This site on the target, a (2Fe-2S)-binding protein from Planctomycetota, poses a mixed chemical problem. Its greasy surface is shallow and broken up: Ala34, Ile47 and Leu50 on helices, Leu37, Gly38 and Ala39 in loops. Around it sit polar groups, notably Ser31, the acidic Asp35 and two histidines, His11 and His29. A binder has to cover the nonpolar patch while satisfying the polar groups beside it.

Target sequence: MNLDDPICLCHHVSLRKLLSFARRVQPKHPSQMADCLGAGTGCGWCIPTLSRIAEDPDGFRLDTSPEQYAAARKEYRRSGERPSLDDTNAPSGGEPNRDSP

The binder is a nanobody, which reaches the target through three loops, CDR1 to CDR3. Numbers count along each chain as shown, not by an antibody scheme.

Starting nanobody sequence: QVQLVESGGGSVQAGGSLRLSCAASGRTFSELWMAWFRQAPGKERENVAVILAGGDFRYYAESVKGRFTISRDNAKNTVYLQMNSLKPEDTAVYYCAAKDGYSFGIISEYYYDYWGQGTQVTVSS

Folding the sequences together gives this model.
């Protein structure tokens, strides 16, 4: 994932904006990332990624391609299960409970 | 505890404008996520607009985009809904709602812990 690739696909919020926001604001709670253009307030797919960015914006890396990231989101929206962002073999966040818009 | 009091409802001709106000008291308004909901007779209560604590992000239901504007004034502990180009289908009881910013959900009414009494808006054709 590159800096101009969207992390929040519901609100089209790029990695660049989220990293810049997290460095400036130093959020104490992951939900404070929502003040960056509404990130995480849509389908909720990106919430785990937003939490990682908030915890360590300088160390954050996501090796998933934009295409793989979008495909995993599509599966999450269809099934409610979180596929692995690394590939289909990585442990998924596989939770039945997801936020509903 | 948070108390919310709406005002500004009334009757207006189609094409007209109204501004709703919601005064908040009881805890720090600047940290609350604020929303307007509405309920027409025989329909479920629906989200109309949301404004987050930072004020930069605003959500609107598709049916009101371009016509309604949500805003907040932290000095007055008040959230507003400016309603322009009103249509008969906007007729409803409008509710102010608030939640803490400790979770990401904004659309469902079940995310909101604090509610006003509602104010009637009637738009005649």
């Amino acid at each position: 994932m590159n800096l101009d690739d969207p992390i929040c696909l519901c609100h089209h919020v790029s990695l660049r904006k989220l990293l810049s926001f997290a460095r400036r604001v130093q959020p104490k709670h992951p939900s404070q990332m929502a003040d960056c253009l509404g990130a995480g307030t849509g389908c909720g797919w990106c919430i785990p990624t937003l939490s990682r960015i908030a915890e360590d914006p300088d160390g954050f890396r996501l090796d998933t391609s934009p295409e793989q990231y979008a495909a995993a989101r599509k599966e999450y929206r269809r099934s409610g299960e979180r596929p692995s962002l690394d590939d289909t073999n990585a442990p998924s966040g596989g939770e039945p409970n997801r936020d509903s818009p | 505890q948070v108390q919310l009091v709406e005002s500004g409802g009334g009757s207006v001709q189609a094409g007209g404008s109204l501004r709703l106000s919601c005064a908040a008291s009881g805890r720090t308004f600047s940290e609350l996520w604020m929303a307007w909901f509405r309920q027409a007779p025989g329909k479920e209560r629906e989200n109309v607009a949301v404004i987050l604590a930072g004020g930069d992000f605003r959500y609107y239901a598709e049916s009101v985009k371009g016509r309604f504007t949500i805003s907040r004034d932290n000095a007055k502990n008040t959230v507003y809904l400016q309603m322009n180009s009103l249509k008969p289908e906007d007729t409803a009881v409008y509710y102010c709602a608030a939640k803490d910013g400790y979770s990401f959900g904004i659309i469902s009414e079940y995310y909101y812990d604090y509610w006003g009494q509602g104010t009637q808006v009637t738009v005649s054709s």

In the starting model, binder Phe104 in CDR3 covers much of the nonpolar patch. Binder Phe57 and Leu52 in CDR2 and Trp33 in CDR1 add further packing, while the backbones of binder Gly54 and Gly101 hydrogen-bond to target Asp35 and Ser31. Structures and outcomes alike are computed, not measured. Each design below is compared with the incumbent, the best so far, and replaces it only if it is predicted to be better.

### F57L

The substitution F57L, in CDR2, is predicted to be strongly harmful, so the starting design remains the incumbent. Phe57 packs against target His11, Leu37 and Gly38; the model gives no reliable placement for Leu57. Leucine is still nonpolar but has no aromatic ring, which probably matters beside a histidine and a leucine.

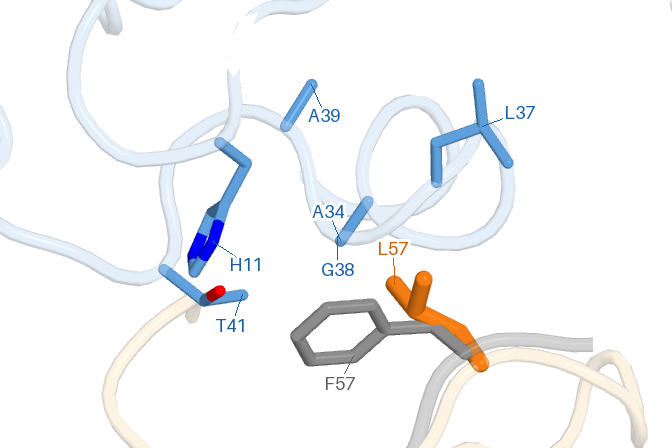
Close-up of F57L laid onto the earlier pose, near target His11, Leu37 and Gly38, with the old side chain gray, the new one orange and the target blue. Dashes in these pictures mark polar contacts in a single prediction; some don't hold up in repeat predictions, and the text doesn't count them.

### L52F/Y111F

With L52F in CDR2 and Y111F in CDR3, the modelled interface deteriorates badly, and the incumbent stays. Leu52 packs on target Ala34, while Tyr111 only grazes target Asp99. The new contacts cannot be trusted. The larger ring at 52 may crowd the small alanine, but the two substitutions are not separated.

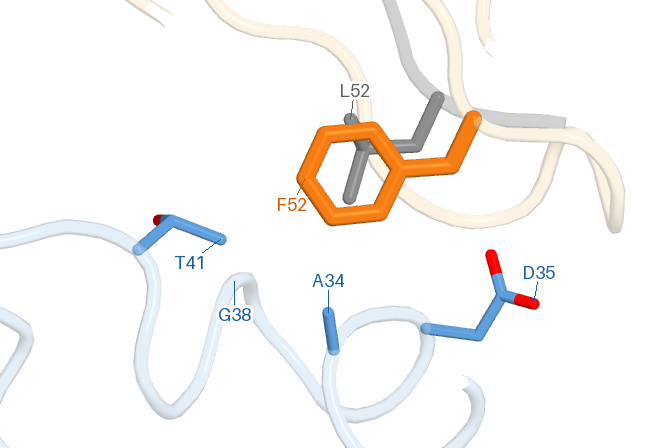
Close-up of L52F near target Ala34 and Asp35.

### L52W/F104I

L52W joined with F104I falls far behind in the prediction and is not carried forward. The first again alters the contact with target Ala34. The second replaces the CDR3 ring that spans target Pro30, Ser31, Ala34, Ala39, Gly40, Ile47 and Leu50. Isoleucine offers less surface to cover that stretch, a likely handicap, though either substitution could be to blame.

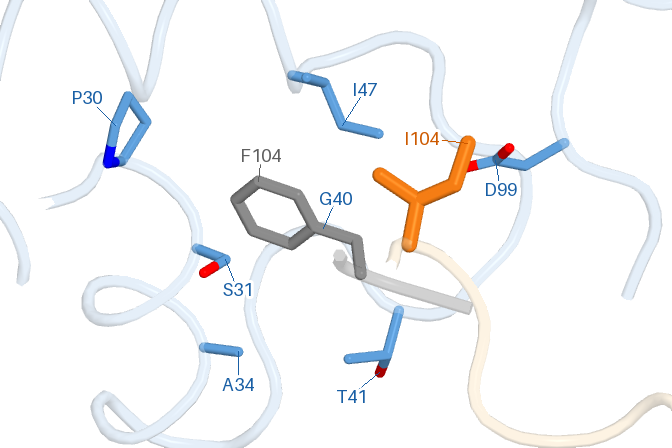
Close-up of F104I laid onto the earlier pose, near target Pro30, Ser31, Ala34 and Ile47.

### Y102L/G105P

Y102L and G105P, both in CDR3, are together expected to reduce affinity sharply; the incumbent is unchanged. Tyr102 packs on target His29, and Gly105 makes only marginal contact with target Asp99. Leucine gives up an aromatic, polar-tipped side chain next to the histidine, which may contribute, but the proline could equally be responsible.

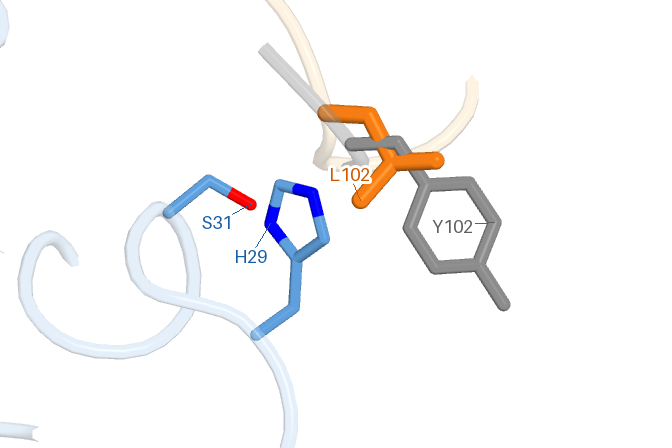
Close-up of Y102L laid onto the earlier pose, near target His29 and Ser31.

### L52D/F57W

The CDR2 pair L52D/F57W is predicted to be very harmful, leaving the incumbent in place. Leu52 sits on target Ala34, close to acidic Asp35, and Phe57 covers target His11, Leu37 and Gly38. An aspartate at 52 would put a negative charge near another one, a plausible penalty. Whether Trp57 is tolerable alone remains open.

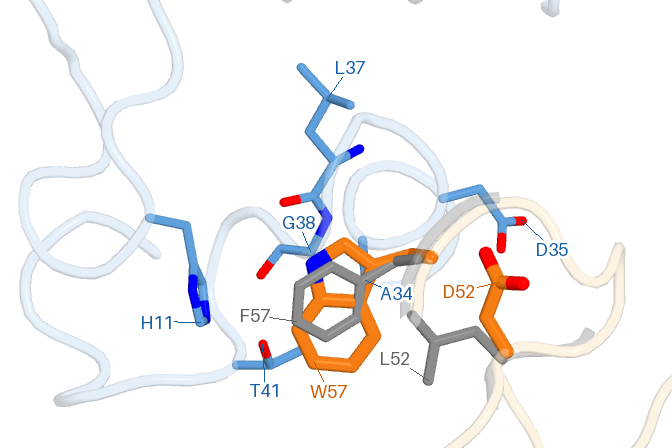
Close-up of L52D/F57W laid onto the earlier pose, near target His11, Ala34, Asp35 and Leu37.

### L52F/G105Y/I107V

L52F returns here with G105Y and I107V in CDR3, and the design comes out far behind in the prediction. The incumbent holds. Before the change, Leu52 packs on target Ala34, Gly105 just reaches target Asp99 and Ile107 has no steady contact. L52F is common to two poor designs, which is suggestive, but neither tests it alone.

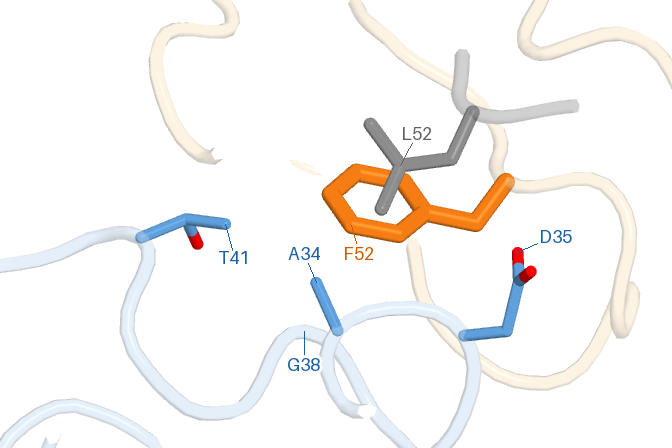
Close-up of L52F near target Ala34, Asp35 and Gly38.

### A53N/D56H/F104L

A53N and D56H in CDR2, combined with F104L in CDR3, make the modelled interface much worse, so nothing is carried forward. Ala53 lightly touches target Asp35 and Asp56 has no steady contact, whereas Phe104 covers the central nonpolar patch. Loss of that ring is the likeliest problem, though this design cannot prove it.

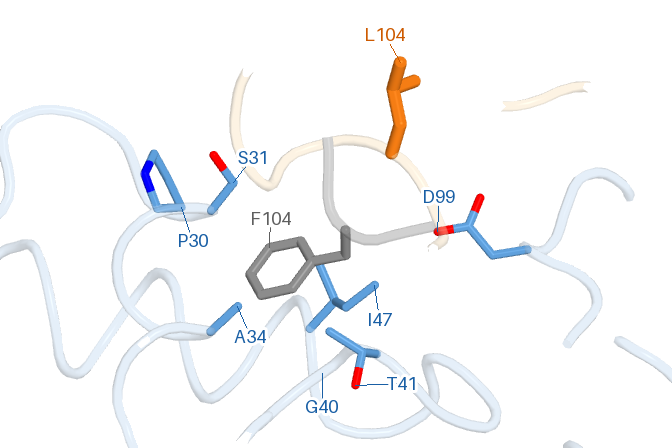
Close-up of F104L laid onto the earlier pose, near target Pro30, Ala34, Gly40 and Ile47.

### A53N/G54D

A53N/G54D, two neighbouring CDR2 substitutions, is predicted to be harmful, though less drastically than the designs before it. The incumbent stays. Ala53 lies at the edge of target Asp35, and Gly54 hydrogen-bonds to that residue through its backbone. Asp54 would bring like charge towards Asp35, a probable source of repulsion; the share due to Asn53 is unknown.

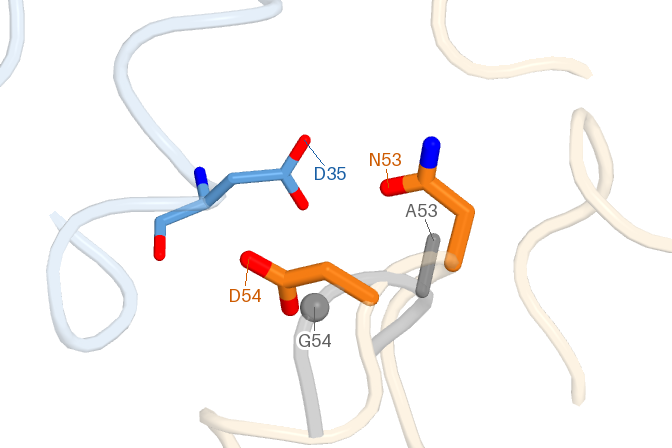
Close-up of A53N/G54D near target Asp35.

### G54T/I107R

G54T in CDR2 with I107R in CDR3 is expected to enhance affinity, and this design becomes the incumbent. Gly54 offers target Asp35 only a backbone hydrogen bond; Thr54 both hydrogen-bonds to it and packs against it. Arg107 merely skims target Thr41 and Gly42, where Ile107 had no steady contact. A small, uncharged hydroxyl side chain plausibly suits the spot beside Asp35, but the gain belongs to the pair.

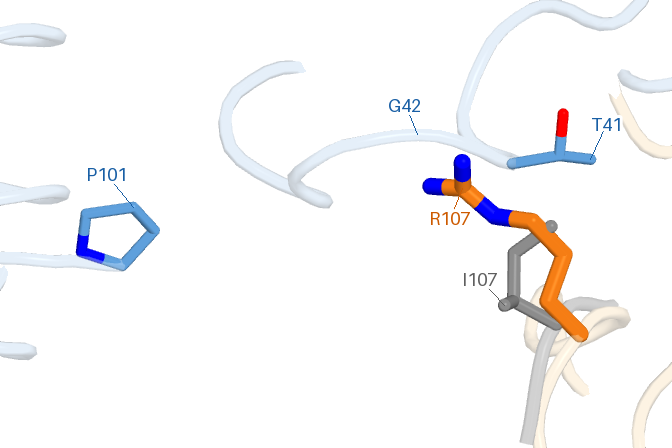
Close-up of I107R near target Thr41, Gly42 and Pro101.

### T54V/F104D/I106F

T54V, F104D and I106F together are predicted to be severely harmful, and the incumbent is kept. Thr54 loses its hydroxyl, and with it the means to hydrogen-bond target Asp35 through its side chain. Asp104 puts charge where Phe104 covers nonpolar surface, probably a serious mismatch. Ile106, which packs on target Thr41, also changes, so the blame cannot be divided.

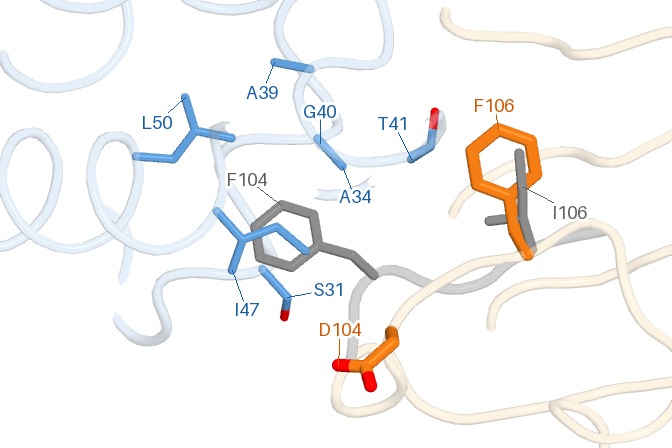
Close-up of F104D/I106F laid onto the earlier pose, near target Ala34, Thr41, Ile47 and Leu50.

### T54N/D56H/F104T

For T54N/D56H/F104T, the modelled interface again deteriorates greatly; the incumbent does not change. Thr54 hydrogen-bonds to and packs on target Asp35, Asp56 scarcely reaches the same residue, and Phe104 fills its usual place over target Ala34, Ile47 and Leu50. Threonine at 104 is small and partly polar, so it probably covers that patch poorly. The three effects remain entangled.

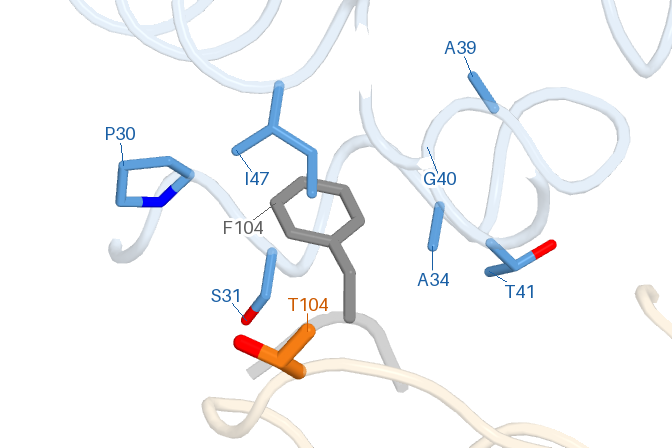
Close-up of F104T laid onto the earlier pose, near target Pro30, Ala34, Ala39 and Ile47.

### F104L

F104L, now alone, comes out far behind in the prediction, and the incumbent stands. This isolates the position: the only change is at the ring that packs across target Pro30, Ser31, Ala34, Ala39, Gly40, Ile47 and Leu50. Leucine is nonpolar too, so greasiness alone seems insufficient; the breadth of an aromatic ring probably counts.

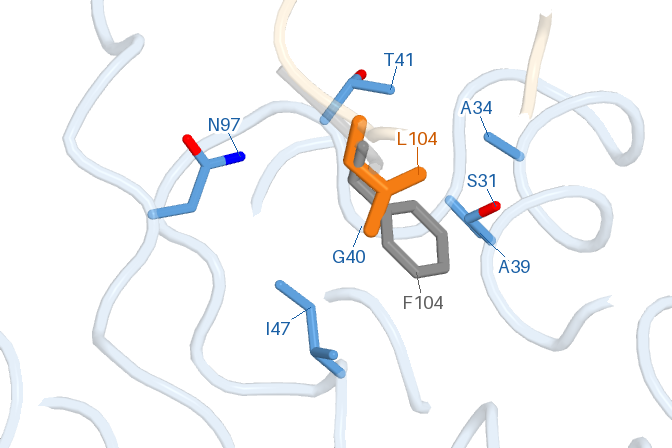
Close-up of F104L near target Ser31, Ala34, Ile47 and Leu50.

### G101P

The single CDR3 substitution G101P improves the modelled interface and is carried forward. The backbone hydrogen bond from residue 101 to target Ser31 survives, and Pro101 adds packing on target Gln32. Binder Ala53 and Ser103 also gain backbone hydrogen bonds, to target Asp35 and Ser31, and Leu52 now packs on Asp35. Proline's rigidity may help hold the loop in a favourable shape, although Phe104 gives up its contact with target Ala39.

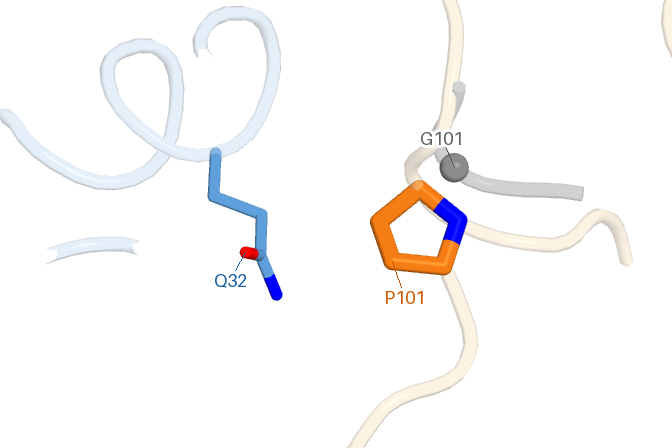
Close-up of G101P near target Gln32.

### P101G/Y102R

P101G/Y102R is expected to reduce affinity, so the proline design remains the incumbent. Gly101 keeps its backbone hydrogen bond to target Ser31 but loses the packing on Gln32. Arg102 gives up Tyr102's packing on target His29 for a glancing touch on Ser31. The backbone bonds from Ala53 and Ser103 disappear as well, while Thr54 regains one to Asp35. Losing the aromatic ring beside His29 may hurt, but reversing the proline is an equally live explanation.

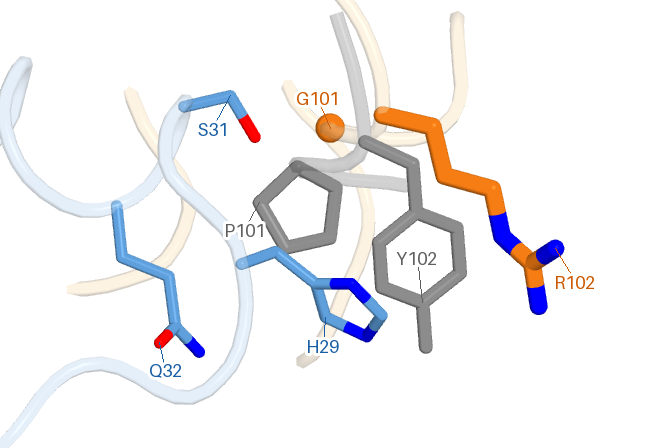
Close-up of P101G/Y102R near target His29, Ser31 and Gln32.

### D100E/S103T/G105D

The CDR3 trio D100E/S103T/G105D comes out ahead in the prediction and becomes the incumbent. Its direct contacts hardly explain why: Glu100 has no steady contact, Thr103 keeps the backbone hydrogen bond to target Ser31, and Asp105 loses a faint touch on target Asn97. Elsewhere, binder Trp33 gains a hydrogen bond to target Asp35. That may help, but the source of the gain is unresolved.

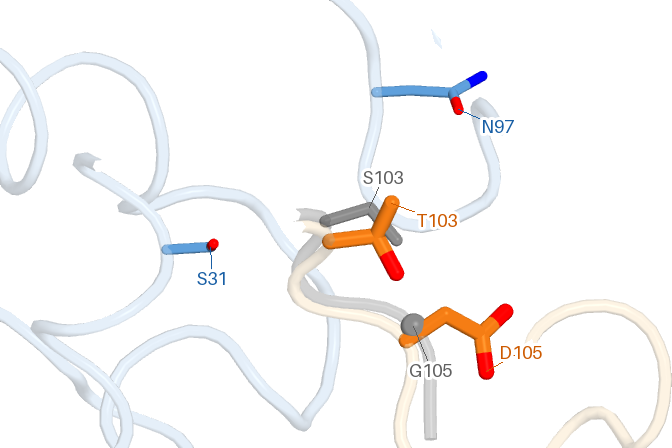
Close-up of S103T/G105D near target Ser31 and Asn97.

### T54G

T54G by itself is predicted to be harmful, and the incumbent keeps its threonine. The Thr54 side chain hydrogen-bonds to the backbone of target Asp35 and packs against that residue; Gly54 only brushes it. Glycine has no side chain to do either job, the likely reason for the loss. This supports Thr54 as a real contributor to the predicted interface.

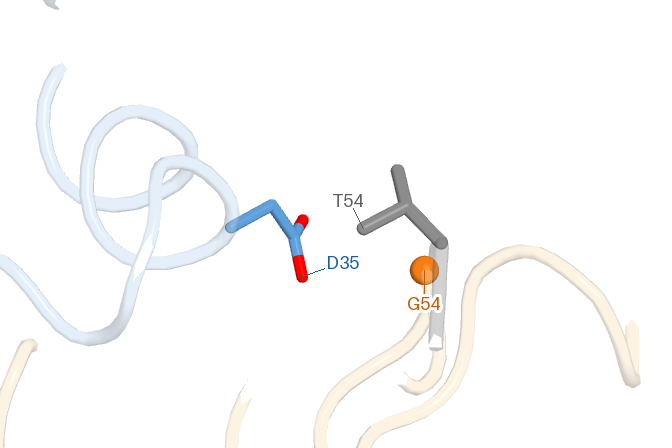
Close-up of T54G near target Asp35.

### T103S

T103S alone is predicted to be harmless, with no meaningful change, so the incumbent is retained. Both residues make the same backbone hydrogen bond to target Ser31. The methyl group that separates them seems to matter little here, which suggests that S103T was not the main source of the earlier trio's gain.

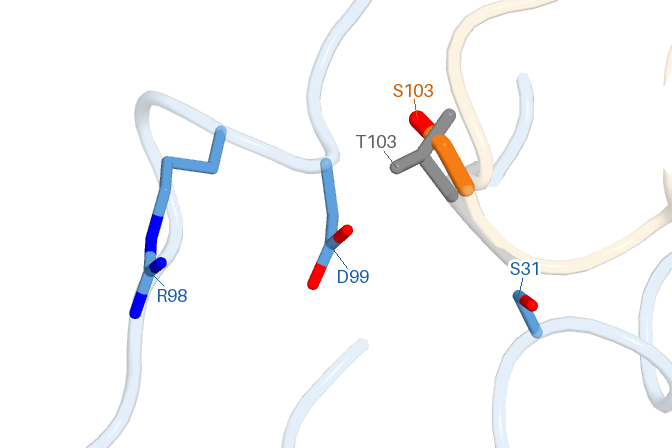
Close-up of T103S near target Ser31, Arg98 and Asp99.

### Y102N/I106N

Y102N/I106N in CDR3 is expected to reduce affinity severely, and the incumbent stays. Tyr102 packs on target His29 and hydrogen-bonds to Ser31 through its backbone; Asn102 only skirts both. Ile106 packs on target Thr41, while Asn106 barely reaches it. Smaller, polar side chains probably sacrifice packing at both places, in proportions this design cannot settle.

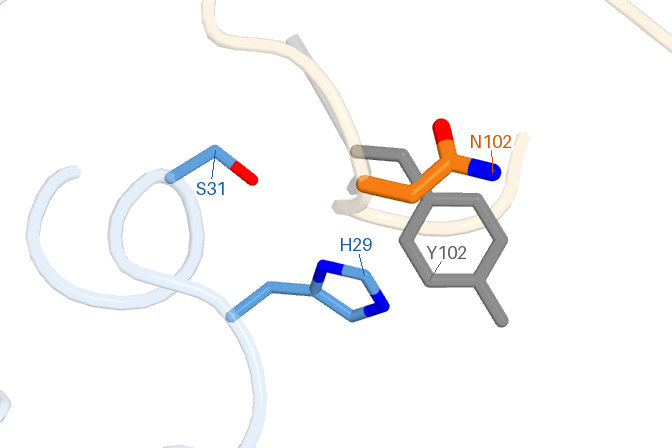
Close-up of Y102N near target His29 and Ser31.

### T103S/F104W/Y111D

T103S, F104W and Y111D together leave the prediction about level, and the incumbent is not replaced. Ser103 keeps the backbone bond to target Ser31, and residue 111 has no steady contact either way. Trp104 retains Phe104's packing and adds target Met33. A second large aromatic therefore appears compatible with this patch, without a visible gain.

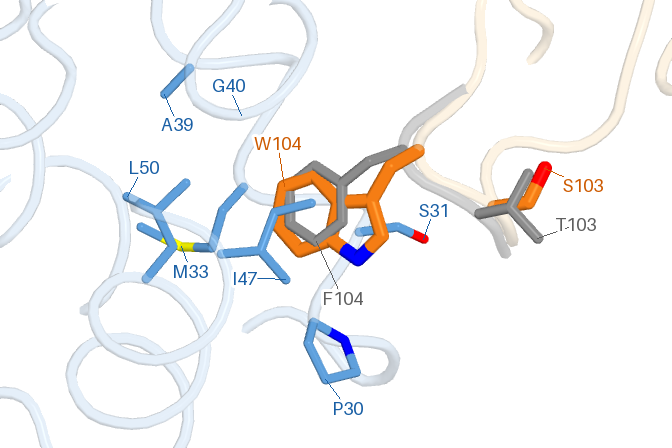
Close-up of F104W/T103S near target Pro30, Met33, Ile47 and Leu50.

### The overall best

The best design is the one reached with D100E/S103T/G105D, which also carries G54T, I107R and G101P. It is predicted to bind far better than the starting nanobody, with a confidently modelled interface; whether it binds in reality is unknown.

Final nanobody sequence: QVQLVESGGGSVQAGGSLRLSCAASGRTFSELWMAWFRQAPGKERENVAVILATGDFRYYAESVKGRFTISRDNAKNTVYLQMNSLKPEDTAVYYCAAKEPYTFDIRSEYYYDYWGQGTQVTVSS

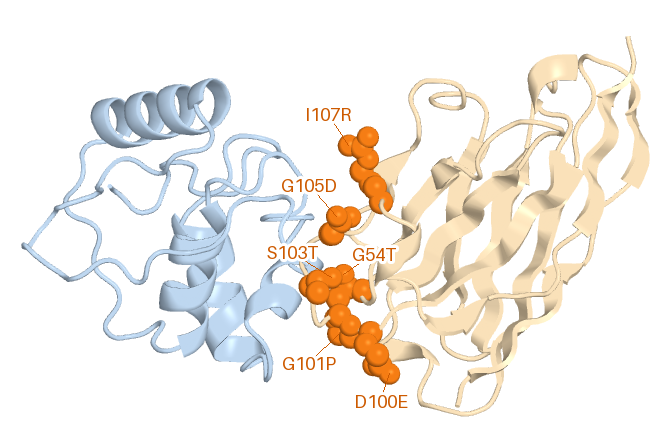
The whole final complex, with the target pale blue, the binder pale orange and the side chains that differ from the start shown as orange spheres.

### What this target wants from a binder

The predictions favor a broad aromatic at binder position 104, over target Pro30, Ala34, Ile47 and Leu50. Phenylalanine serves, tryptophan looks tolerable, and leucine fails even alone; isoleucine, threonine and aspartate appear only in poor combinations. At 57, they favor keeping phenylalanine against target His11 and Leu37, since leucine alone is harmful and tryptophan was tried only alongside L52D.

Beside target Asp35, threonine at 54 is favored over glycine. Aspartate, valine and asparagine there all occur in poor designs, but never alone. Leucine at 52 is the safest choice on present evidence, with the same caveat about its replacements. Proline at 101 is favored for its packing on target Gln32 and the retained backbone bond to Ser31. Tyrosine at 102, facing target His29, and isoleucine at 106, against Thr41, also look worth keeping, though neither was tested in isolation. Position 103 accepts serine or threonine, because its backbone makes the contact.

The main things to avoid are shrinking the aromatic at 104 or 57 and, more tentatively, placing acidic side chains next to Asp35. The benefits of I107R, D100E and G105D remain unassigned until each is tested alone.